# Refining a minibinder against fatty acid desaturase

Fatty acid desaturase target: MDFIDVNAIRNWHAHVYFDAASRDAAWTFRQTIEARFGAIIELGRFHERPVGPHPAWSYQIAFGAAQFDEIVPWLVLNHGALDIFLHPNTGDDLRDHRDSAVWIGKSYALNLDALAR

Starting minibinder: RAIDASGLSPAEQARVAIRLLREGIVSFDEFYDFVDADPDFTEEEKDVLATFGYFVPQTYDGAGPEAAAERFLRKFEAEAAAR

The two are predicted to dock like this:
């Protein structure tokens, strides 16, 4: 049985999903993340429409393996009603989004057509 | 740098924006800002452009950015024609 080494992971993305109804909560959560973790993450734009594979409004949190154990447990405990899509980046985008997806809260169907190609 | 699209149809605006994105002249963030602010696109068209435009600078089938941009533009024109 062949296994993929964790060293294949180049970094991690967590995408916080929201919509018009949860917009203010998502923005407040983003401000909290920036205040607590801003020096050790890259925090993406606040997208008030679907972008790329994401079927909801979202923003991205990018971080390395060295920051995983500080950030991910905090997200697990504090996401509230916001749903988070966490995935590694290994260079295989389809596998990373489809097969290696981690959902904190509810899961969503991603727009994977462009990734499958 | 803002995209100047005055006088263009929505399809022409999309083609220009996609070309600039494909050629690396604008970033995805600049492309997104142009699309989102443009009064000539419907909200559904903006969603299509943001969803698929994200992938234009990336190569997923080995054909390069030009092929990805063409596939995306055909999908956008099909969506616009359906309205």
């Amino acid at each position: 049985m062949d296994f993929i080494d964790v060293n294949a992971i180049r970094n991690w993305h967590a995408h916080v999903y929201f919509d018009a109804a949860s917009r203010d909560a998502a923005w407040t959560f983003r401000q909290t993340i920036e205040a607590r973790f801003g020096a050790i993450i890259e925090l993406g734009r606040f997208h008030e429409r679907p972008v790329g594979p994401h079927p909801a409004w979202s923003y991205q949190i990018a971080f390395g393996a060295a920051q995983f154990d500080e950030i991910v447990p905090w997200l697990v405990l504090n996401h509230g009603a916001l749903d988070i899509f966490l995935h590694p980046n290994t260079g295989d985008d389809l596998r990373d989004h489809r097969d290696s997806a981690v959902w904190i809260g509810k899961s969503y169907a991603l727009n994977l057509d462009a990734l499958a190609r | 740098r803002a995209i100047d699209a005055s006088g263009l149809s929505p399809a022409e605006q999309a083609r220009v924006a996609i070309r600039l994105l494909r050629e690396g002249i604008v970033s995805f963030d600049e492309f997104y800002d142009f699309v989102d602010a443009d009064p000539d696109f419907t909200e559904e068209e903006k969603d299509v452009l943001a969803t698929f435009g994200y992938f234009v600078p990336q190569t997923y089938d080995g054909a390069g950015p030009e092929a990805a941009a063409e596939r995306f533009l055909r999908k956008f024109e099909a969506e616009a024609a359906a309205r």

Every structure here, and every verdict on whether a substitution helps, harms or preserves binding, is computed rather than measured.

## Round 1: Y32G and D47Q

Problem: How does the starting binder fare with Y32G in helix 2 and D47Q in helix 3?

Solution: It ranks worse, so the start remains the running best. An aromatic ring and a negative charge are removed, but neither design can be placed reliably on the target, so contacts offer no explanation.

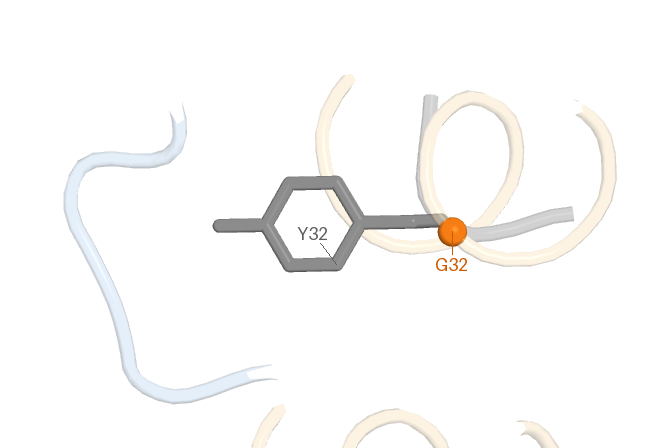
Y32G with no target residue near enough to draw; close-ups show old side chains in gray, new ones in orange and target residues in blue. Throughout, dashed lines are the polar contacts of just the one model drawn; a bond that most other predictions lack is treated as absent in the text.

## Round 2: A2K and F72Y

Problem: What follows from A2K in a binder loop and F72Y in helix 4?

Solution: The pair ranks better and is carried forward. The binder now has a defined placement, where K2 makes no lasting contact and Y72 only grazes target D113. Neither substitution can be credited alone.

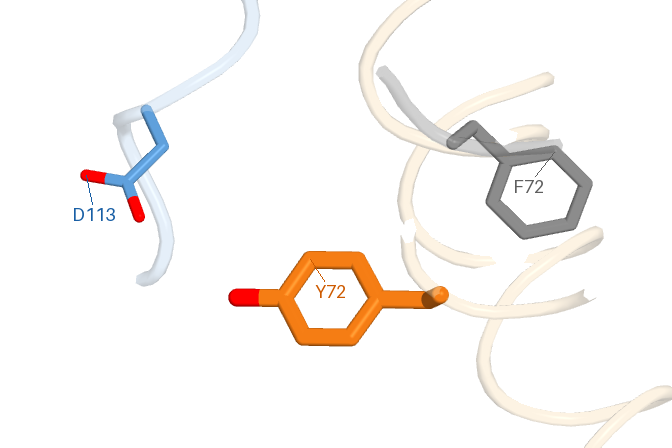
F72Y beside target D113.

## Round 3: K46E

Problem: How does K46E, a charge reversal in binder helix 3, compare with the running best?

Solution: The modelled interaction gets much weaker, and K46 stays. This lysine lies against target R49 despite their shared positive charge. Glutamate might seem a better partner, yet the variant has no reliable placement. Packing by the long lysine side chain may matter more than charge here.

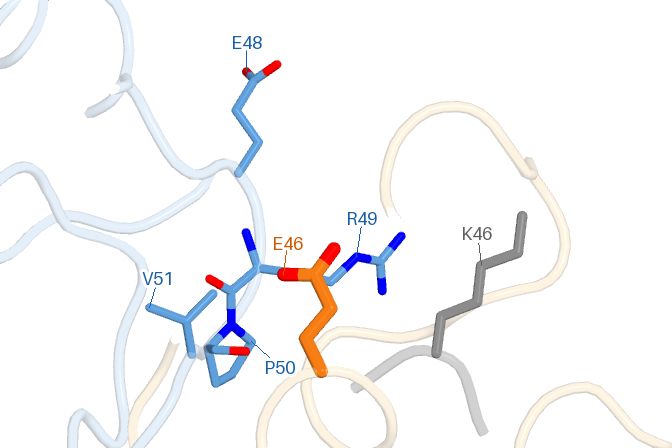
K46E with target E48, R49, P50 and V51.

## Round 4: Y54N and F55I

Problem: What happens when Y54N and F55I replace neighboring aromatics in binder helix 3?

Solution: The variant ranks far lower and is discarded. Both rings rest on target G52 and P53, and binder F55 also reaches target A114 and L115. Without them the placement is uncertain. Smaller side chains probably cover this surface poorly, though the two effects cannot be separated.

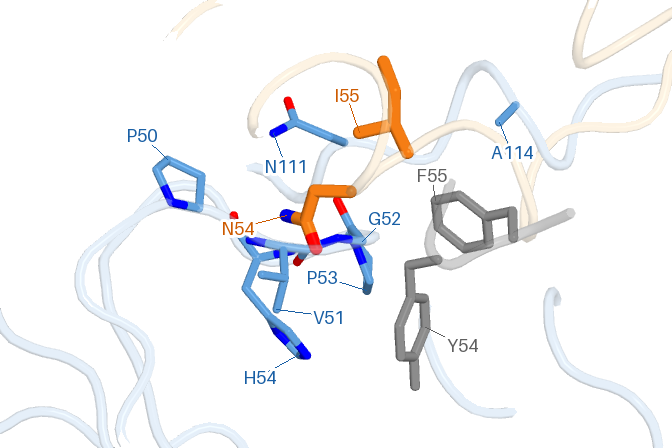
Y54N and F55I near target V51, G52, P53, H54 and A114.

## Round 5: P65M

Problem: What is the effect of P65M in a binder loop?

Solution: It is computed to be unfavorable and is dropped. Proline sits against target A114, whereas methionine leaves the binding arrangement unresolved. A long side chain may fit this loop poorly.

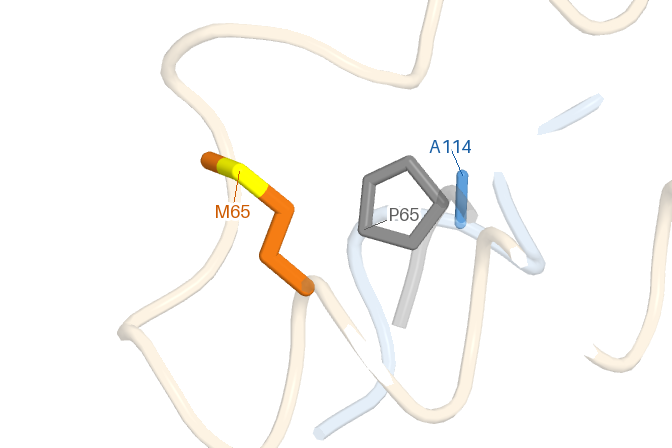
P65M beside target A114.

## Round 6: F52L

Problem: How does the binder respond to F52L in helix 3?

Solution: It ranks worse, so F52 remains. The ring contacts target A114, and the leucine variant cannot be positioned with confidence. Hydrophobicity alone apparently cannot replace the ring's size and shape.

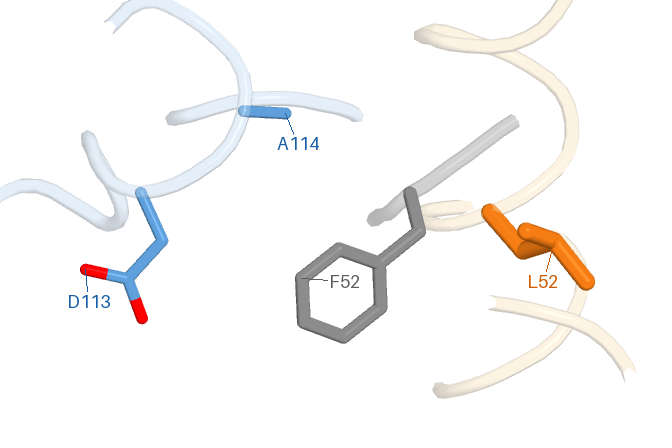
F52L with target D113 and A114.

## Round 7: Y54F

Problem: Y54F removes a hydroxyl from binder helix 3. What results?

Solution: Affinity is expected to fall sharply, and tyrosine is retained. Binder Y54 lies on target G52 and P53, while the variant has no dependable placement. Phenylalanine could offer the same packing, so these contacts do not explain the loss, which suggests a role for the hydroxyl.

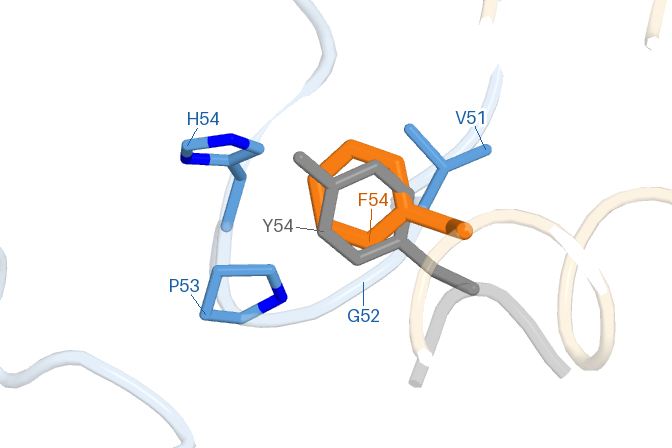
Y54F with target V51, G52, P53 and H54.

## Round 8: Y32L and D36R

Problem: What do Y32L and D36R do together in binder helix 2?

Solution: They rank far worse and are rejected. Binder Y32 leans on target H47, R49 and V51, and binder D36 forms a salt bridge with target R49. The variant's position is unclear. Arginine could repel R49 and leucine could pack less well, but neither cause is isolated.

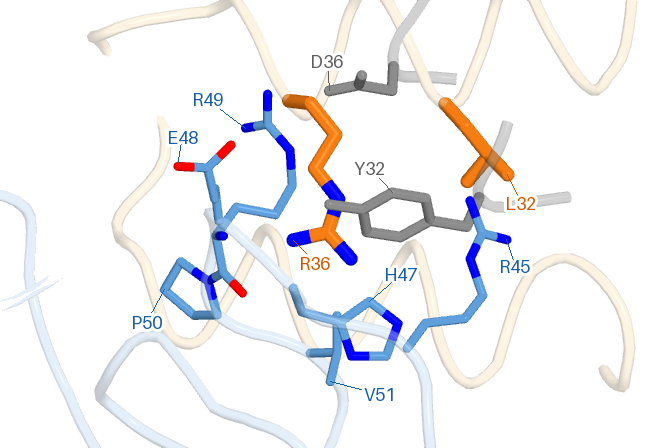
Y32L and D36R near target R45, H47, R49 and V51.

## Round 9: F28Y

Problem: F28Y adds a hydroxyl in binder helix 2. Where does it rank?

Solution: Lower than the running best, which keeps F28. Its ring touches target V51, and the tyrosine variant lacks a trustworthy placement. A polar group may be unwelcome at this nonpolar contact.

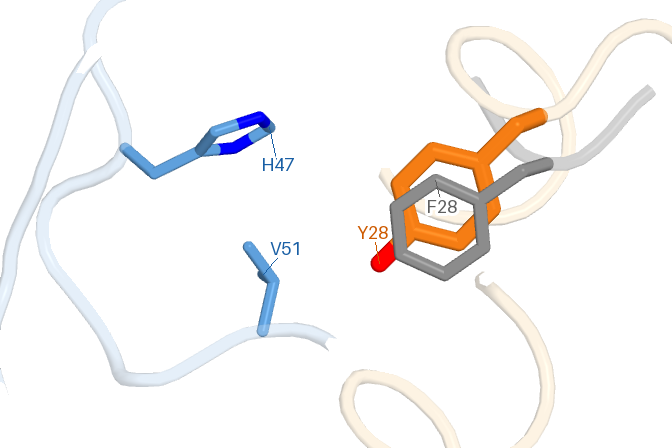
F28Y with target H47 and V51.

## Round 10: F55D and Y72W

Problem: What comes of combining F55D in binder helix 3 with Y72W in helix 4?

Solution: The pair is computed to be highly unfavorable and is set aside. Binder F55 covers target G52, P53, A114 and L115, while binder Y72 merely brushes target D113. The variant has no well-defined placement. Putting a charge on that nonpolar patch is a plausible cause, though tryptophan's bulk may contribute.

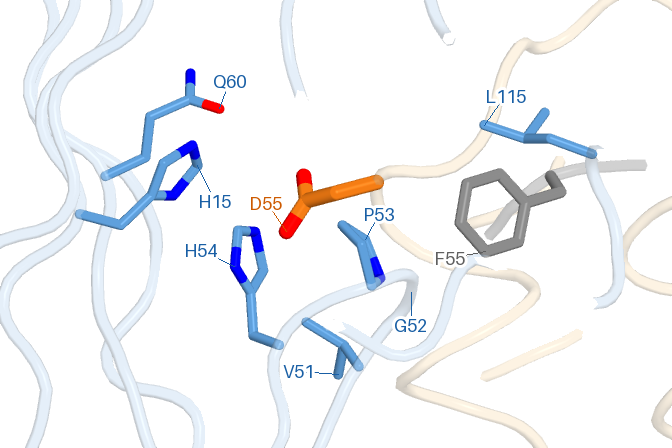
F55D near target G52, P53, H54 and L115.

## Round 11: P57Q and A68S

Problem: What comes of combining P57Q in binder helix 3 with A68S in helix 4?

Solution: The modelled interaction gets much stronger, making this the running best. Binder position 57 has no persistent target contact before or after. Binder A68 has none either, but serine hydrogen-bonds to the backbone of target A114.

The binder also shifts. Its D36 gains a salt bridge with target R45, and its T51 settles against target G52, hydrogen-bonding to that backbone. Binder F28 and Y32 leave target V51, and Y32 also leaves target R49. Removing proline may regularize helix 3 while serine anchors helix 4, but their shares are unknown.

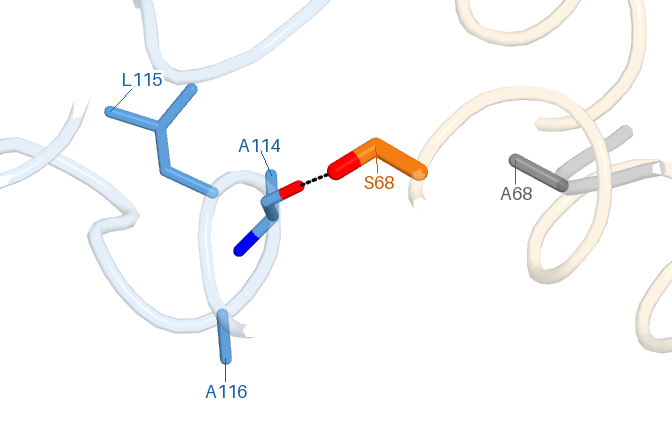
A68S with target A114, L115 and A116.

## Round 12: Y32F

Problem: Y32F removes a hydroxyl from binder helix 2. What results?

Solution: The ranking is essentially unchanged, and Y32 stays. Either ring rests against target R45 and H47, so this hydroxyl appears dispensable.

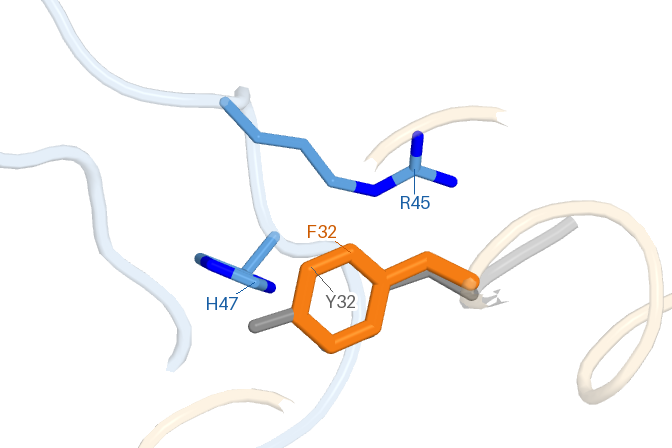
Y32F with target R45 and H47.

## Round 13: P65S

Problem: What is the effect of P65S in the binder loop before helix 4?

Solution: It is expected to enhance affinity and joins the running best. Both proline and serine only skim target D93, and binder R71 loses its hydrogen bond to the backbone of target A116, so contacts do not explain the gain. Small, polar serine may suit the loop in a way methionine does not, though the binder has shifted since that round.

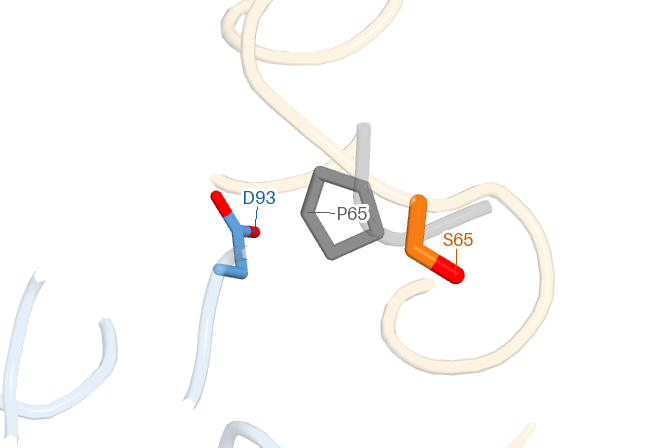
P65S beside target D93.

## Round 14: Y54L

Problem: How does the binder fare with Y54L in helix 3?

Solution: It ranks far lower, so Y54 is kept. Tyrosine now spans target V51, G52, P53 and H54 and hydrogen-bonds to H54, whereas leucine scarcely reaches V51 and G52. Binder D36 also loses its salt bridge to target R45, and binder A50 its packing on target R49. The hydrogen bond from binder S68 moves along the target backbone from A114 to A116. Together with Y54F, this suggests that both ring and hydroxyl matter.

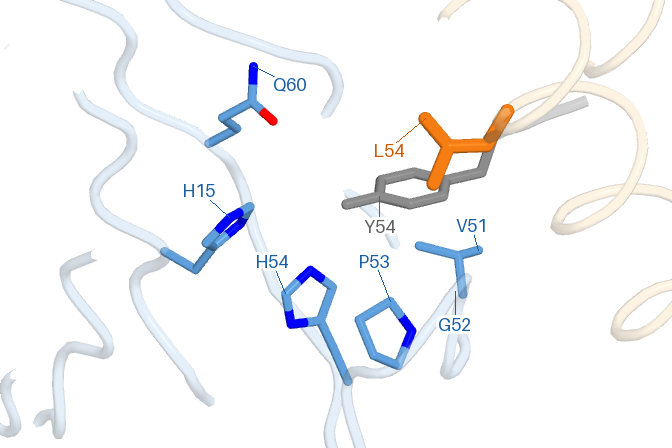
Y54L near target V51, G52, P53 and H54.

## Round 15: Q58Y

Problem: Q58Y puts a ring into binder helix 3. How does it compare?

Solution: The modelled interaction weakens, and glutamine remains. A hydrogen bond to target Q60 gives way to packing on the same residue. Binder T51 no longer packs against target G52, although binder R71 regains its bond to the backbone of target A116. The polar contact seems more useful than added bulk.

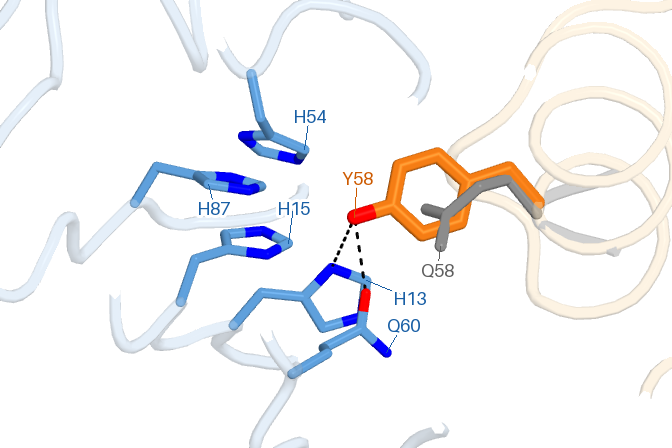
Q58Y among target H13, H15, H54, Q60 and H87.

## Round 16: E43K

Problem: What does E43K, a charge reversal in binder helix 3, do?

Solution: It is expected to reduce affinity greatly and is not adopted. Glutamate forms a salt bridge with target R49, while lysine finds no stable partner. Binder D36 loses its bridges to target R45 and R49, and binder Y32 leaves target H47. New packing of binder F28 on target R45, and backbone hydrogen bonds between binder D61 and target N11 and H13, do not compensate. The positive charge probably disrupts the acidic cluster around the target's arginines.

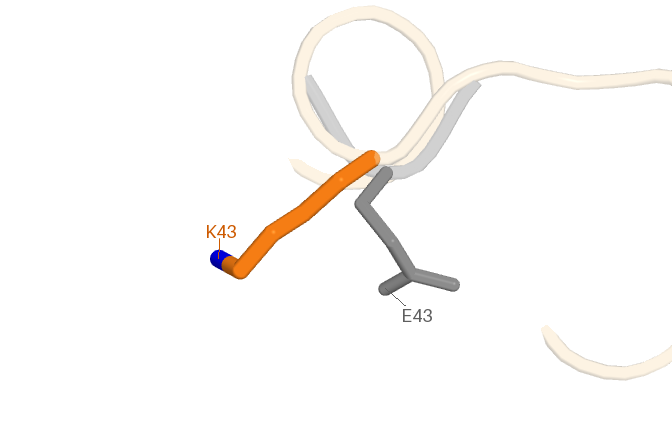
E43K, with no target residue near enough to draw.

## The overall best design

The best design carries A2K, P57Q, P65S, A68S and F72Y. It ranks far above the start and has a confidently predicted interface.

Its sequence: RKIDASGLSPAEQARVAIRLLREGIVSFDEFYDFVDADPDFTEEEKDVLATFGYFVQQTYDGAGSEASAERYLRKFEAEAAAR

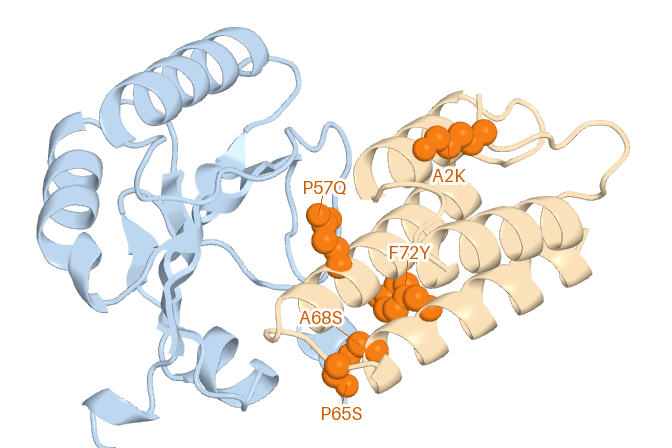
The whole final complex, with the target pale blue, the binder pale orange and side chains that differ from the start as orange spheres.

## What this target wants

The predictions favor acidic side chains facing the target's arginines: binder D29, D33 and D36 pair with target R45, and binder D36, E43 and D47 with target R49. Nearby, binder position 32 accepts tyrosine or phenylalanine, and position 46 prefers lysine to glutamate.

Along the target loop from V51 to H54, they favor tyrosine at binder position 54, supported by T51 and by F55, whose ring also reaches target A114 and L115. Binder Q58 supplies a hydrogen bond to target Q60. In binder helix 4, S68 and R71 bond to the backbone of target A114 and D113 respectively, and Y72 rests on A114. Serine is preferred at binder position 65.

The predictions argue against a positive charge at binder position 43, and possibly 36, and against replacing Y54, removing the ring of F52 or probably F55, adding a hydroxyl to F28, or adding bulk at 58 or 65.